Q: The target is a SWIM zinc finger family protein from Cytophagales.

Target sequence: MLSFTEFEEDIPEKILERGLDYYENRQVEEVEKMGENEFSALVMGSEEYEVYVKIEKDFVTEYACTCPFDYGDVCKHIVAVLFYIRDADPDDFDTSTTSAQLALVFNEISEEEIRNFLLNNLKRNRKLREIFFDEFG

Starting nanobody, with both chains numbered sequentially: EVQLVESGGGLVQPGGSLRLSCAASGYTVGTNSMGWYRQAPGKGREFVAAIFSNGYTMYADSVKGRFTISRDNSKNTVYLQMNSLRAEDTAVYYCAAFEGGSGGAGYWGQGTQVTVSS

However plausible they seem, all structures and binding effects here are predictions, not measurements.

What does Ser53Tyr/Gly103Tyr do to the nanobody?

A: It brings a large predicted loss, leaving no reliable binding pose. In the starting design, Ser53 in CDR2 grazes target Lys54 and Glu62, while Gly103 in CDR3 forms a backbone-to-backbone hydrogen bond with target Tyr63. Either bulky ring could crowd this close approach. The starting design remains the incumbent.

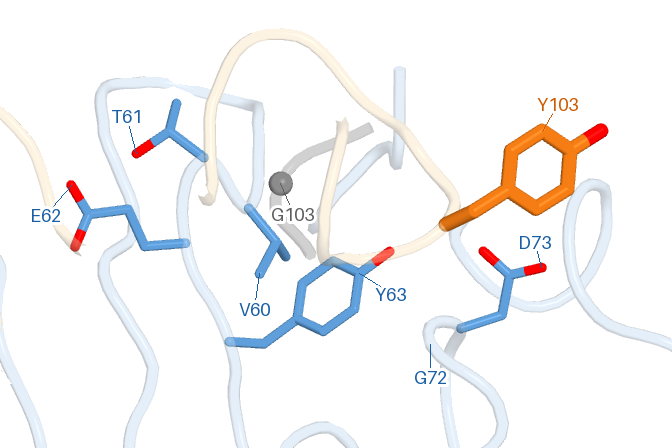
Gly103Tyr near target Glu62, Tyr63 and Gly72, with the old side chain in gray, the new one in orange and target residues in blue. In every panel, a dashed line is a polar contact in that particular model; only those that persist from model to model count as bonds in the text.

Q: What about Gly55Asn/Gly103Leu?

A: The modelled interface improves, and this design becomes the incumbent. Leu103 rests against target Ala64, a small nonpolar partner suited to leucine. The backbone pairing with target Tyr63 passes to Gly101, and Ser102 trades its hydrogen bond to that tyrosine for packing. Position 55 in CDR2 has no lasting contact before or after, so leucine is the likelier contributor, though it is not tested alone.

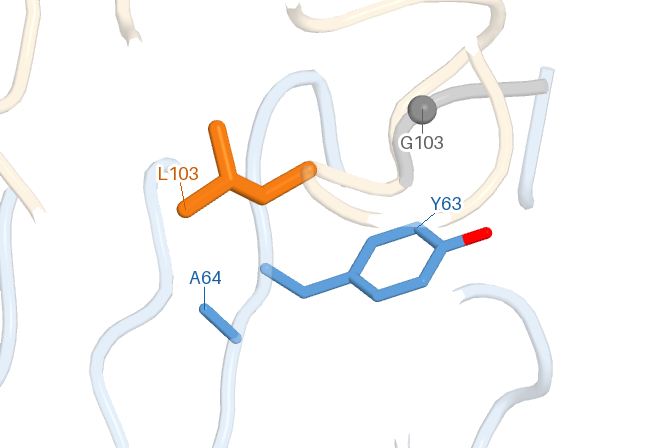
Gly103Leu beside target Tyr63 and Ala64.

Q: With those carried forward, how does Gly101Ile/Gly104Leu fare?

A: It scores far below the incumbent and cannot be placed with confidence. Gly101 supplies the backbone pairing with target Tyr63, and Gly104 brushes target Gly72. Glycine permits tight turns and close approaches, which these larger side chains may prevent.

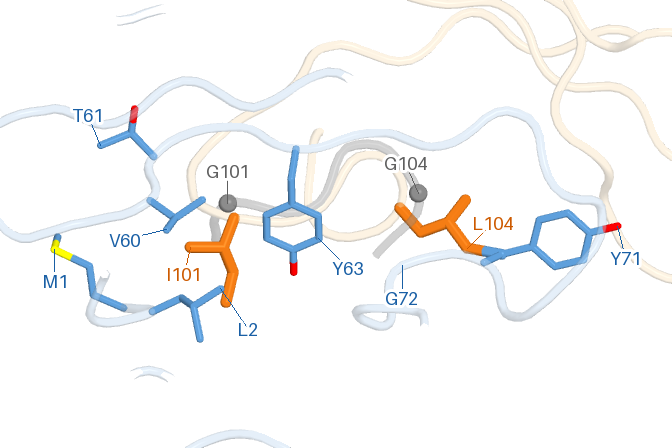
Gly101Ile/Gly104Leu near target Thr61, Tyr63, Tyr71 and Gly72.

Q: And Ser33Tyr/Met58Tyr?

A: The pair is predicted to destabilize the complex greatly, with no dependable pose. Ser33 in CDR1 hydrogen-bonds to target Glu62. Met58 in CDR2 lies across target Glu50, Tyr52, Ala64, Cys65 and Thr66. A flexible methionine can follow that surface in a way a rigid ring may not, though Tyr33 could also be responsible.

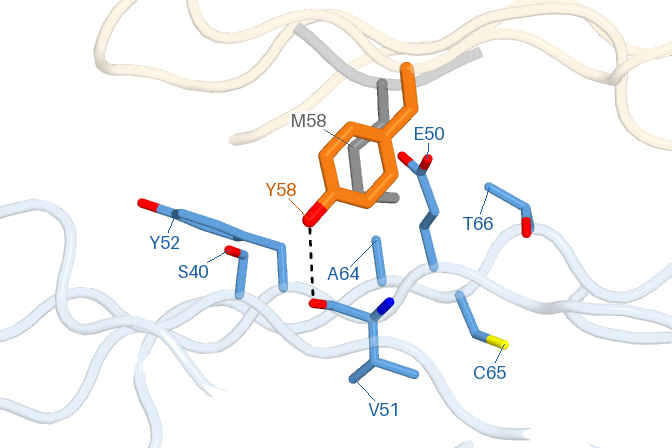
Met58Tyr among target Glu50, Tyr52, Ala64 and Thr66.

Q: What happens with Tyr56Ser/Gly101Asp?

A: The design comes out far behind in the prediction, and its placement is uncertain. Tyr56 in CDR2 covers target Met34, Ser40 and Tyr52 and hydrogen-bonds to Glu50. Serine is probably too short for those jobs, while Asp101 puts a negative charge where the backbone pairs with an already acidic target.

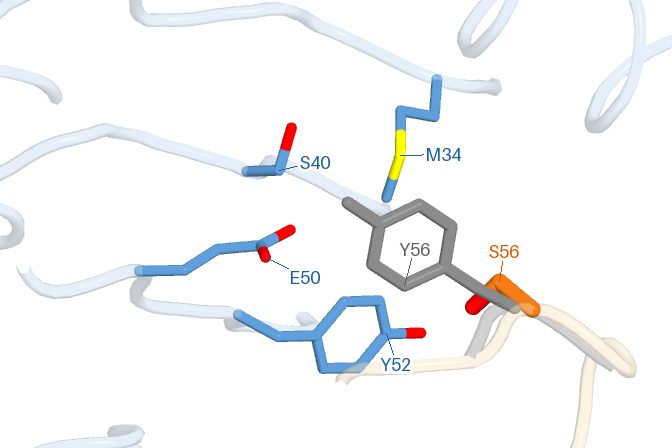
Tyr56Ser facing target Met34, Ser40, Glu50 and Tyr52.

Q: How does Asn54Trp/Tyr59His compare?

A: It scores below the incumbent. In CDR2, Asn54 lightly touches target Glu38 and Tyr52, whereas tryptophan only skims Glu38. Position 59 just reaches target Thr66 with either side chain. Hydrogen bonds appear from Ser53 to target Glu38 and between the backbones of Gly101 and target Thr61, so the contacts do not readily explain the loss.

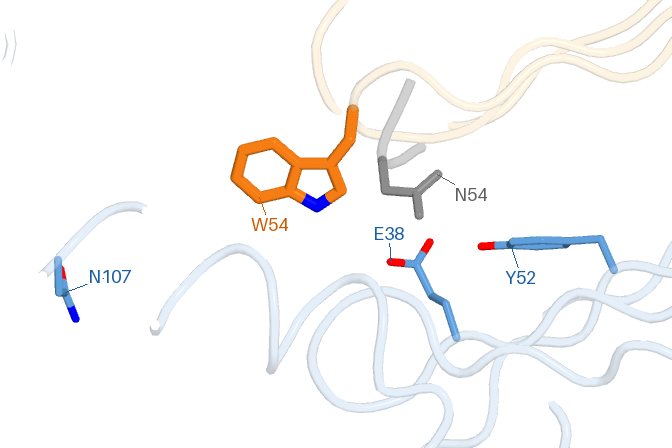
Asn54Trp near target Glu38 and Tyr52.

Q: What does Ser53Tyr/Gly100Asp give?

A: A large predicted loss, with no trustworthy pose. Ser53 sits at the edge of target Lys54 and Glu62, and Gly100 in CDR3 grazes target Tyr63. Tyr53 has now failed with different partners, suggesting limited room, although aspartate could also disturb CDR3.

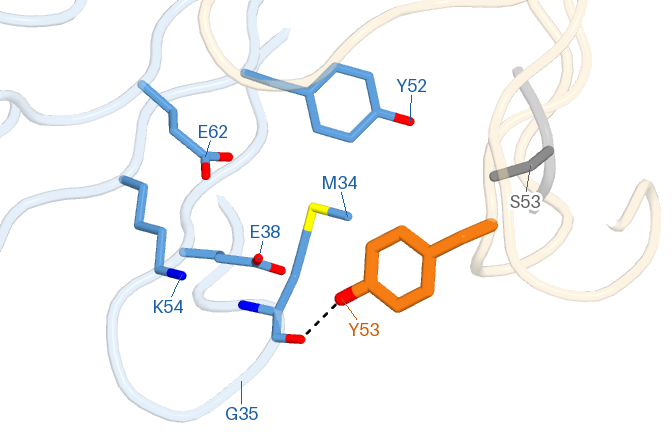
Ser53Tyr near target Glu38, Tyr52, Lys54 and Glu62.

Q: And Ser53Gly/Ala105Val?

A: The modelled interface deteriorates. Gly53 loses serine's faint contacts with target Lys54 and Glu62. In CDR3, Val105 pairs its backbone with target Gly72, where alanine had no steady partner, and the Gly104 backbone bonds to target Tyr63. However, Gly101 and Ser102 both let go of Tyr63, so the rearranged loop may give up more than it gains.

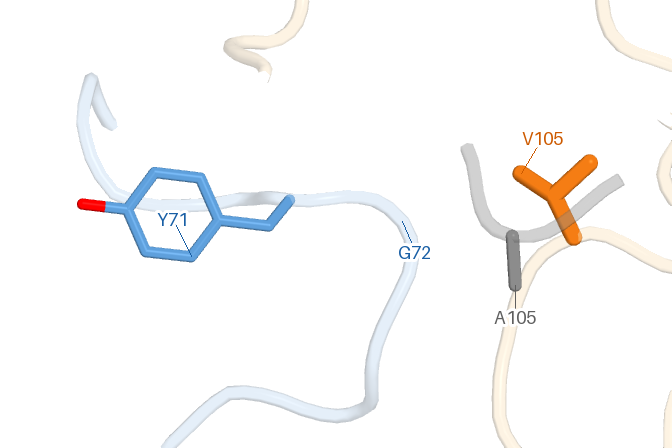
Ala105Val beside target Tyr71 and Gly72.

Q: What is the result of Ser33Thr/Ser102Tyr?

A: This design comes out behind in the prediction. Thr33 keeps the hydrogen bond to target Glu62. Tyr102 still lies against target Tyr63 and adds contact with Asp73, but loses serine's hydrogen bond to the backbone of target Gly72. That exchange may be unfavorable, or threonine's extra methyl may fit poorly.

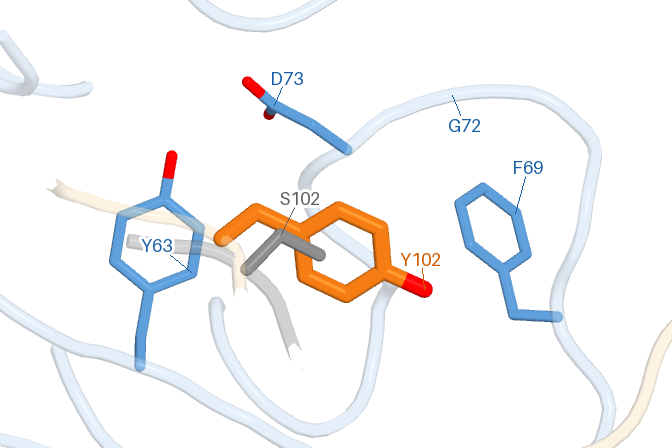
Ser102Tyr near target Tyr63, Gly72 and Asp73.

Q: What about Ser33Tyr/Asn54Trp?

A: The modelled interface deteriorates sharply, and no convincing pose emerges. The substitutions replace the serine bonded to target Glu62 and the asparagine bordering target Glu38 and Tyr52. Since an earlier design with Trp54 keeps its pose, suspicion falls mainly on the bulk of Tyr33.

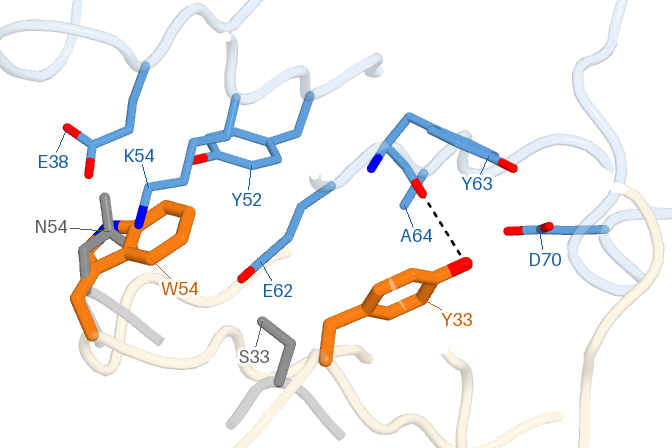
Ser33Tyr/Asn54Trp near target Glu38, Tyr52 and Glu62.

Q: How does Ser53Gly/Tyr56Asp do?

A: It scores far below the incumbent, without a settled pose. Gly53 removes only light contact with target Lys54 and Glu62, and has been compatible with a pose before. Asp56 is the likelier problem: it removes the ring covering target Met34 and Tyr52 and brings a like charge toward target Glu50.

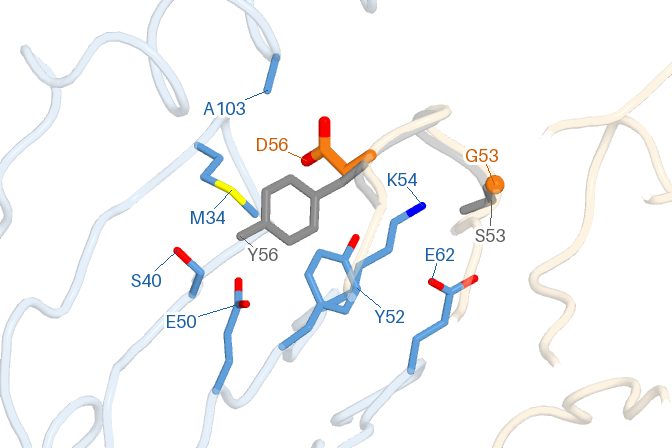
Ser53Gly/Tyr56Asp near target Met34, Glu50, Tyr52 and Lys54.

Q: What does Ser33Ala/Phe98Leu do?

A: It produces a large predicted gain and becomes the incumbent. Ala33 lacks serine's hydroxyl but hydrogen-bonds to target Glu62 through its backbone. Leu98 in CDR3 lies against that glutamate, as phenylalanine did. Nearby, Phe52 in CDR2 now meets Glu62, and Ser53 forms hydrogen bonds with target Lys54 and Glu62. The smaller side chains plausibly let the loops settle closer, though their individual shares are unknown.

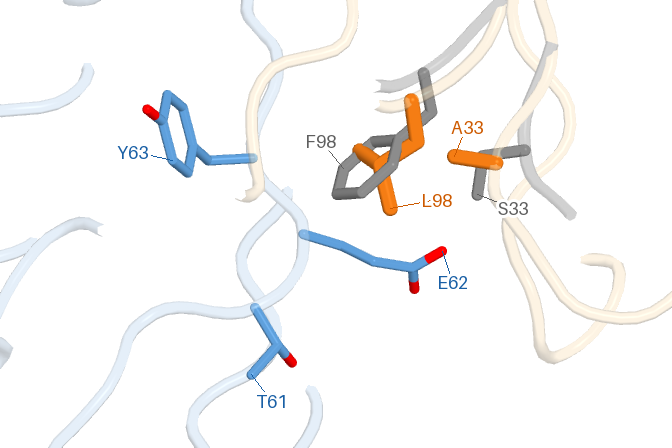
Ser33Ala/Phe98Leu beside target Thr61, Glu62 and Tyr63.

Q: On that background, what about Asn54Ser/Tyr56Phe?

A: The pair is predicted to destabilize the complex. Asn54 now hydrogen-bonds to target Tyr52, while serine bonds to Glu38 instead. Phe56 retains target Met34 and Tyr52 but loses Ser40 and Glu50, including the hydrogen bond. Nanobody Lys64 gains a salt bridge to target Glu50, while Leu103 leaves target Ala64. The tyrosine hydroxyl probably helps position CDR2, but its effect is not isolated.

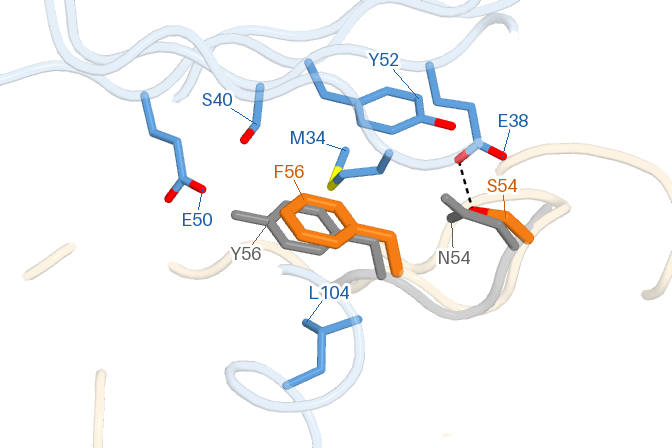
Asn54Ser/Tyr56Phe near target Met34, Glu38, Glu50 and Tyr52.

Q: And Phe52Pro/Ser102Arg?

A: The design falls far behind in the prediction, and the nanobody shifts. Phe52 spans target Tyr52, Glu62 and Ala64, but proline keeps only Tyr52. Arg102 leaves target Tyr63 and merely brushes Met1 and Asp10. Ser53, Leu98 and Gly101 lose their holds on target Lys54, Glu62 and Tyr63, respectively. New contacts, including framework Arg45 and Trp108 against target Tyr71, apparently cannot compensate.

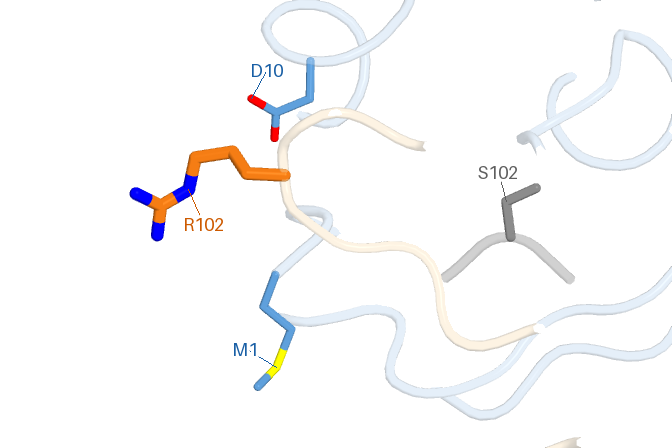
Ser102Arg near target Met1 and Asp10.

Q: How does Met58Tyr/Leu103Ile turn out?

A: The modelled interface deteriorates badly, leaving the pose unresolved. Met58 fills the stretch from target Glu50, Val51 and Tyr52 across to Ala64, Cys65 and Thr66, and Leu103 also meets Ala64. This repeated failure with Tyr58 suggests a poor fit for the ring, although isoleucine's branching near the backbone may contribute.

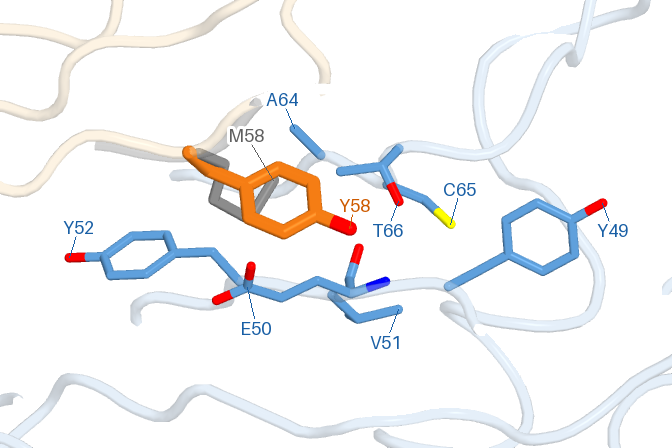
Met58Tyr against target Glu50, Val51, Tyr52 and Ala64.

Q: What about Tyr56Ser/Met58Val?

A: That is a large predicted loss, again with no credible pose. Tyr56 and Met58 both contact target Glu50 and Tyr52, and together extend from Met34 to Thr66. Shortening both probably leaves much of this surface uncovered, even though valine remains hydrophobic.

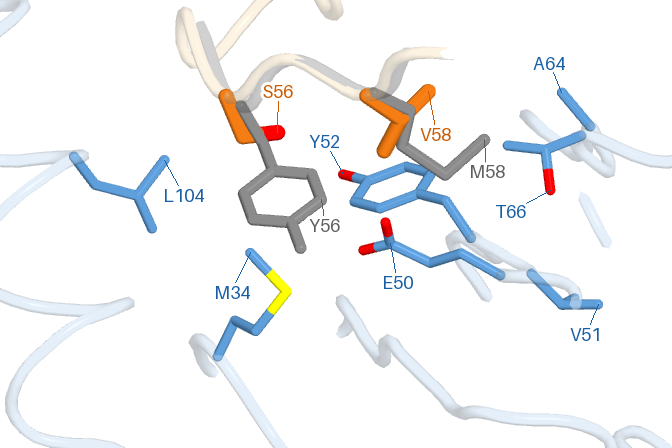
Tyr56Ser/Met58Val near target Met34, Glu50, Tyr52 and Ala64.

Q: What does Tyr56Arg/Gly100Arg do?

A: It scores far below the incumbent and finds no well-defined position. Arginine could in principle pair with target Glu50, but may not reproduce tyrosine's flat fit over Met34 and Tyr52. Arg100 also adds bulk where glycine skims target Met1, Leu2 and Tyr63. Positive charge at these sites is apparently not enough.

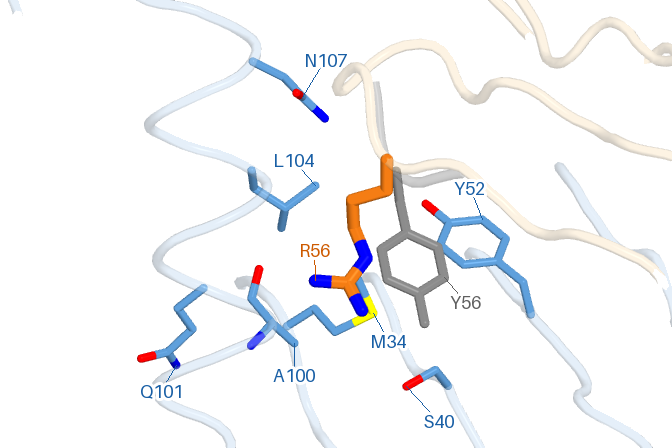
Tyr56Arg near target Met34, Ser40 and Tyr52.

Q: And Phe52Trp/Gly101Asp?

A: These are predicted to destabilize the complex severely, with the pose left in doubt. Tryptophan may be too wide for the space Phe52 occupies among target Tyr52, Glu62 and Ala64. Asp101 may equally disrupt the backbone pairing with target Tyr63, as it also appears in an earlier large loss.

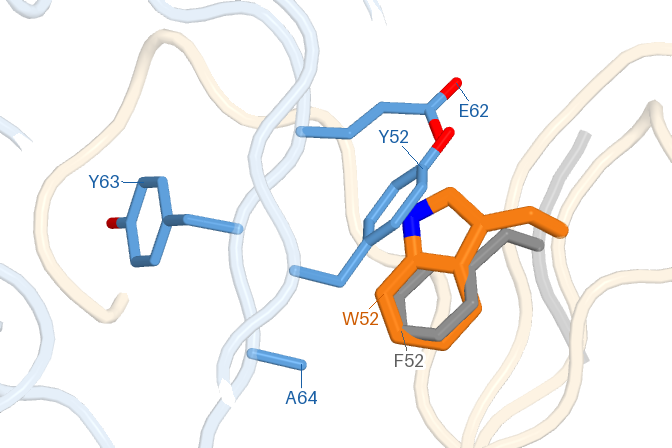
Phe52Trp among target Tyr52, Glu62 and Ala64.

Q: Which design is best overall?

A: The one carrying Ser33Ala/Gly55Asn/Phe98Leu/Gly103Leu. It scores far above the starting design, and its interface is predicted with confidence.

Final sequence: EVQLVESGGGLVQPGGSLRLSCAASGYTVGTNAMGWYRQAPGKGREFVAAIFSNNYTMYADSVKGRFTISRDNSKNTVYLQMNSLRAEDTAVYYCAALEGGSLGAGYWGQGTQVTVSS

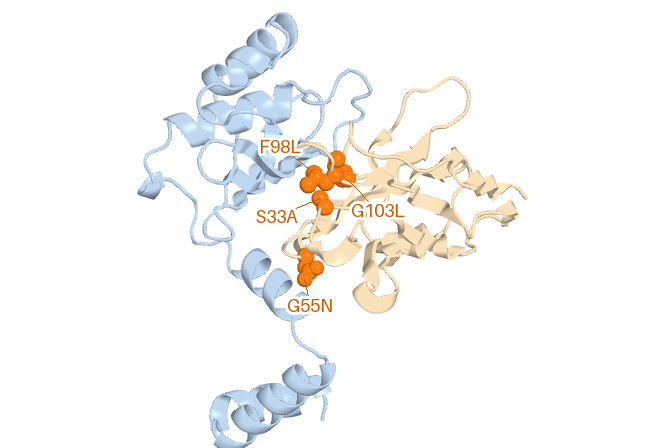
The final complex, with the target in pale blue, the nanobody in pale orange and the substituted side chains as orange spheres.

Q: What does this target want from a binder?

A: The predictions favor close coverage of the target strands bearing Glu50 to Lys54 and Glu62 to Cys65. CDR2 carries much of it, with a phenyl ring at 52, tyrosine's ring and hydroxyl at 56, and flexible methionine at 58. Small polar Ser53 and Asn54 add hydrogen bonds, and framework Phe47 meets target Thr66.

Around target Glu62, they favor alanine at 33 together with leucine at 98. Along target Tyr63 and Ala64, they favor glycine at 101 for backbone pairing, serine at 102 and leucine at 103.

They argue against tyrosine at 33, 53 or 58, loss of the ring at 56, proline or tryptophan at 52, and bulky or charged replacements for the glycines at 100, 101 and 104. Because every design changes residues in pairs, these preferences are inferences, firmest where a loss recurs with different partners.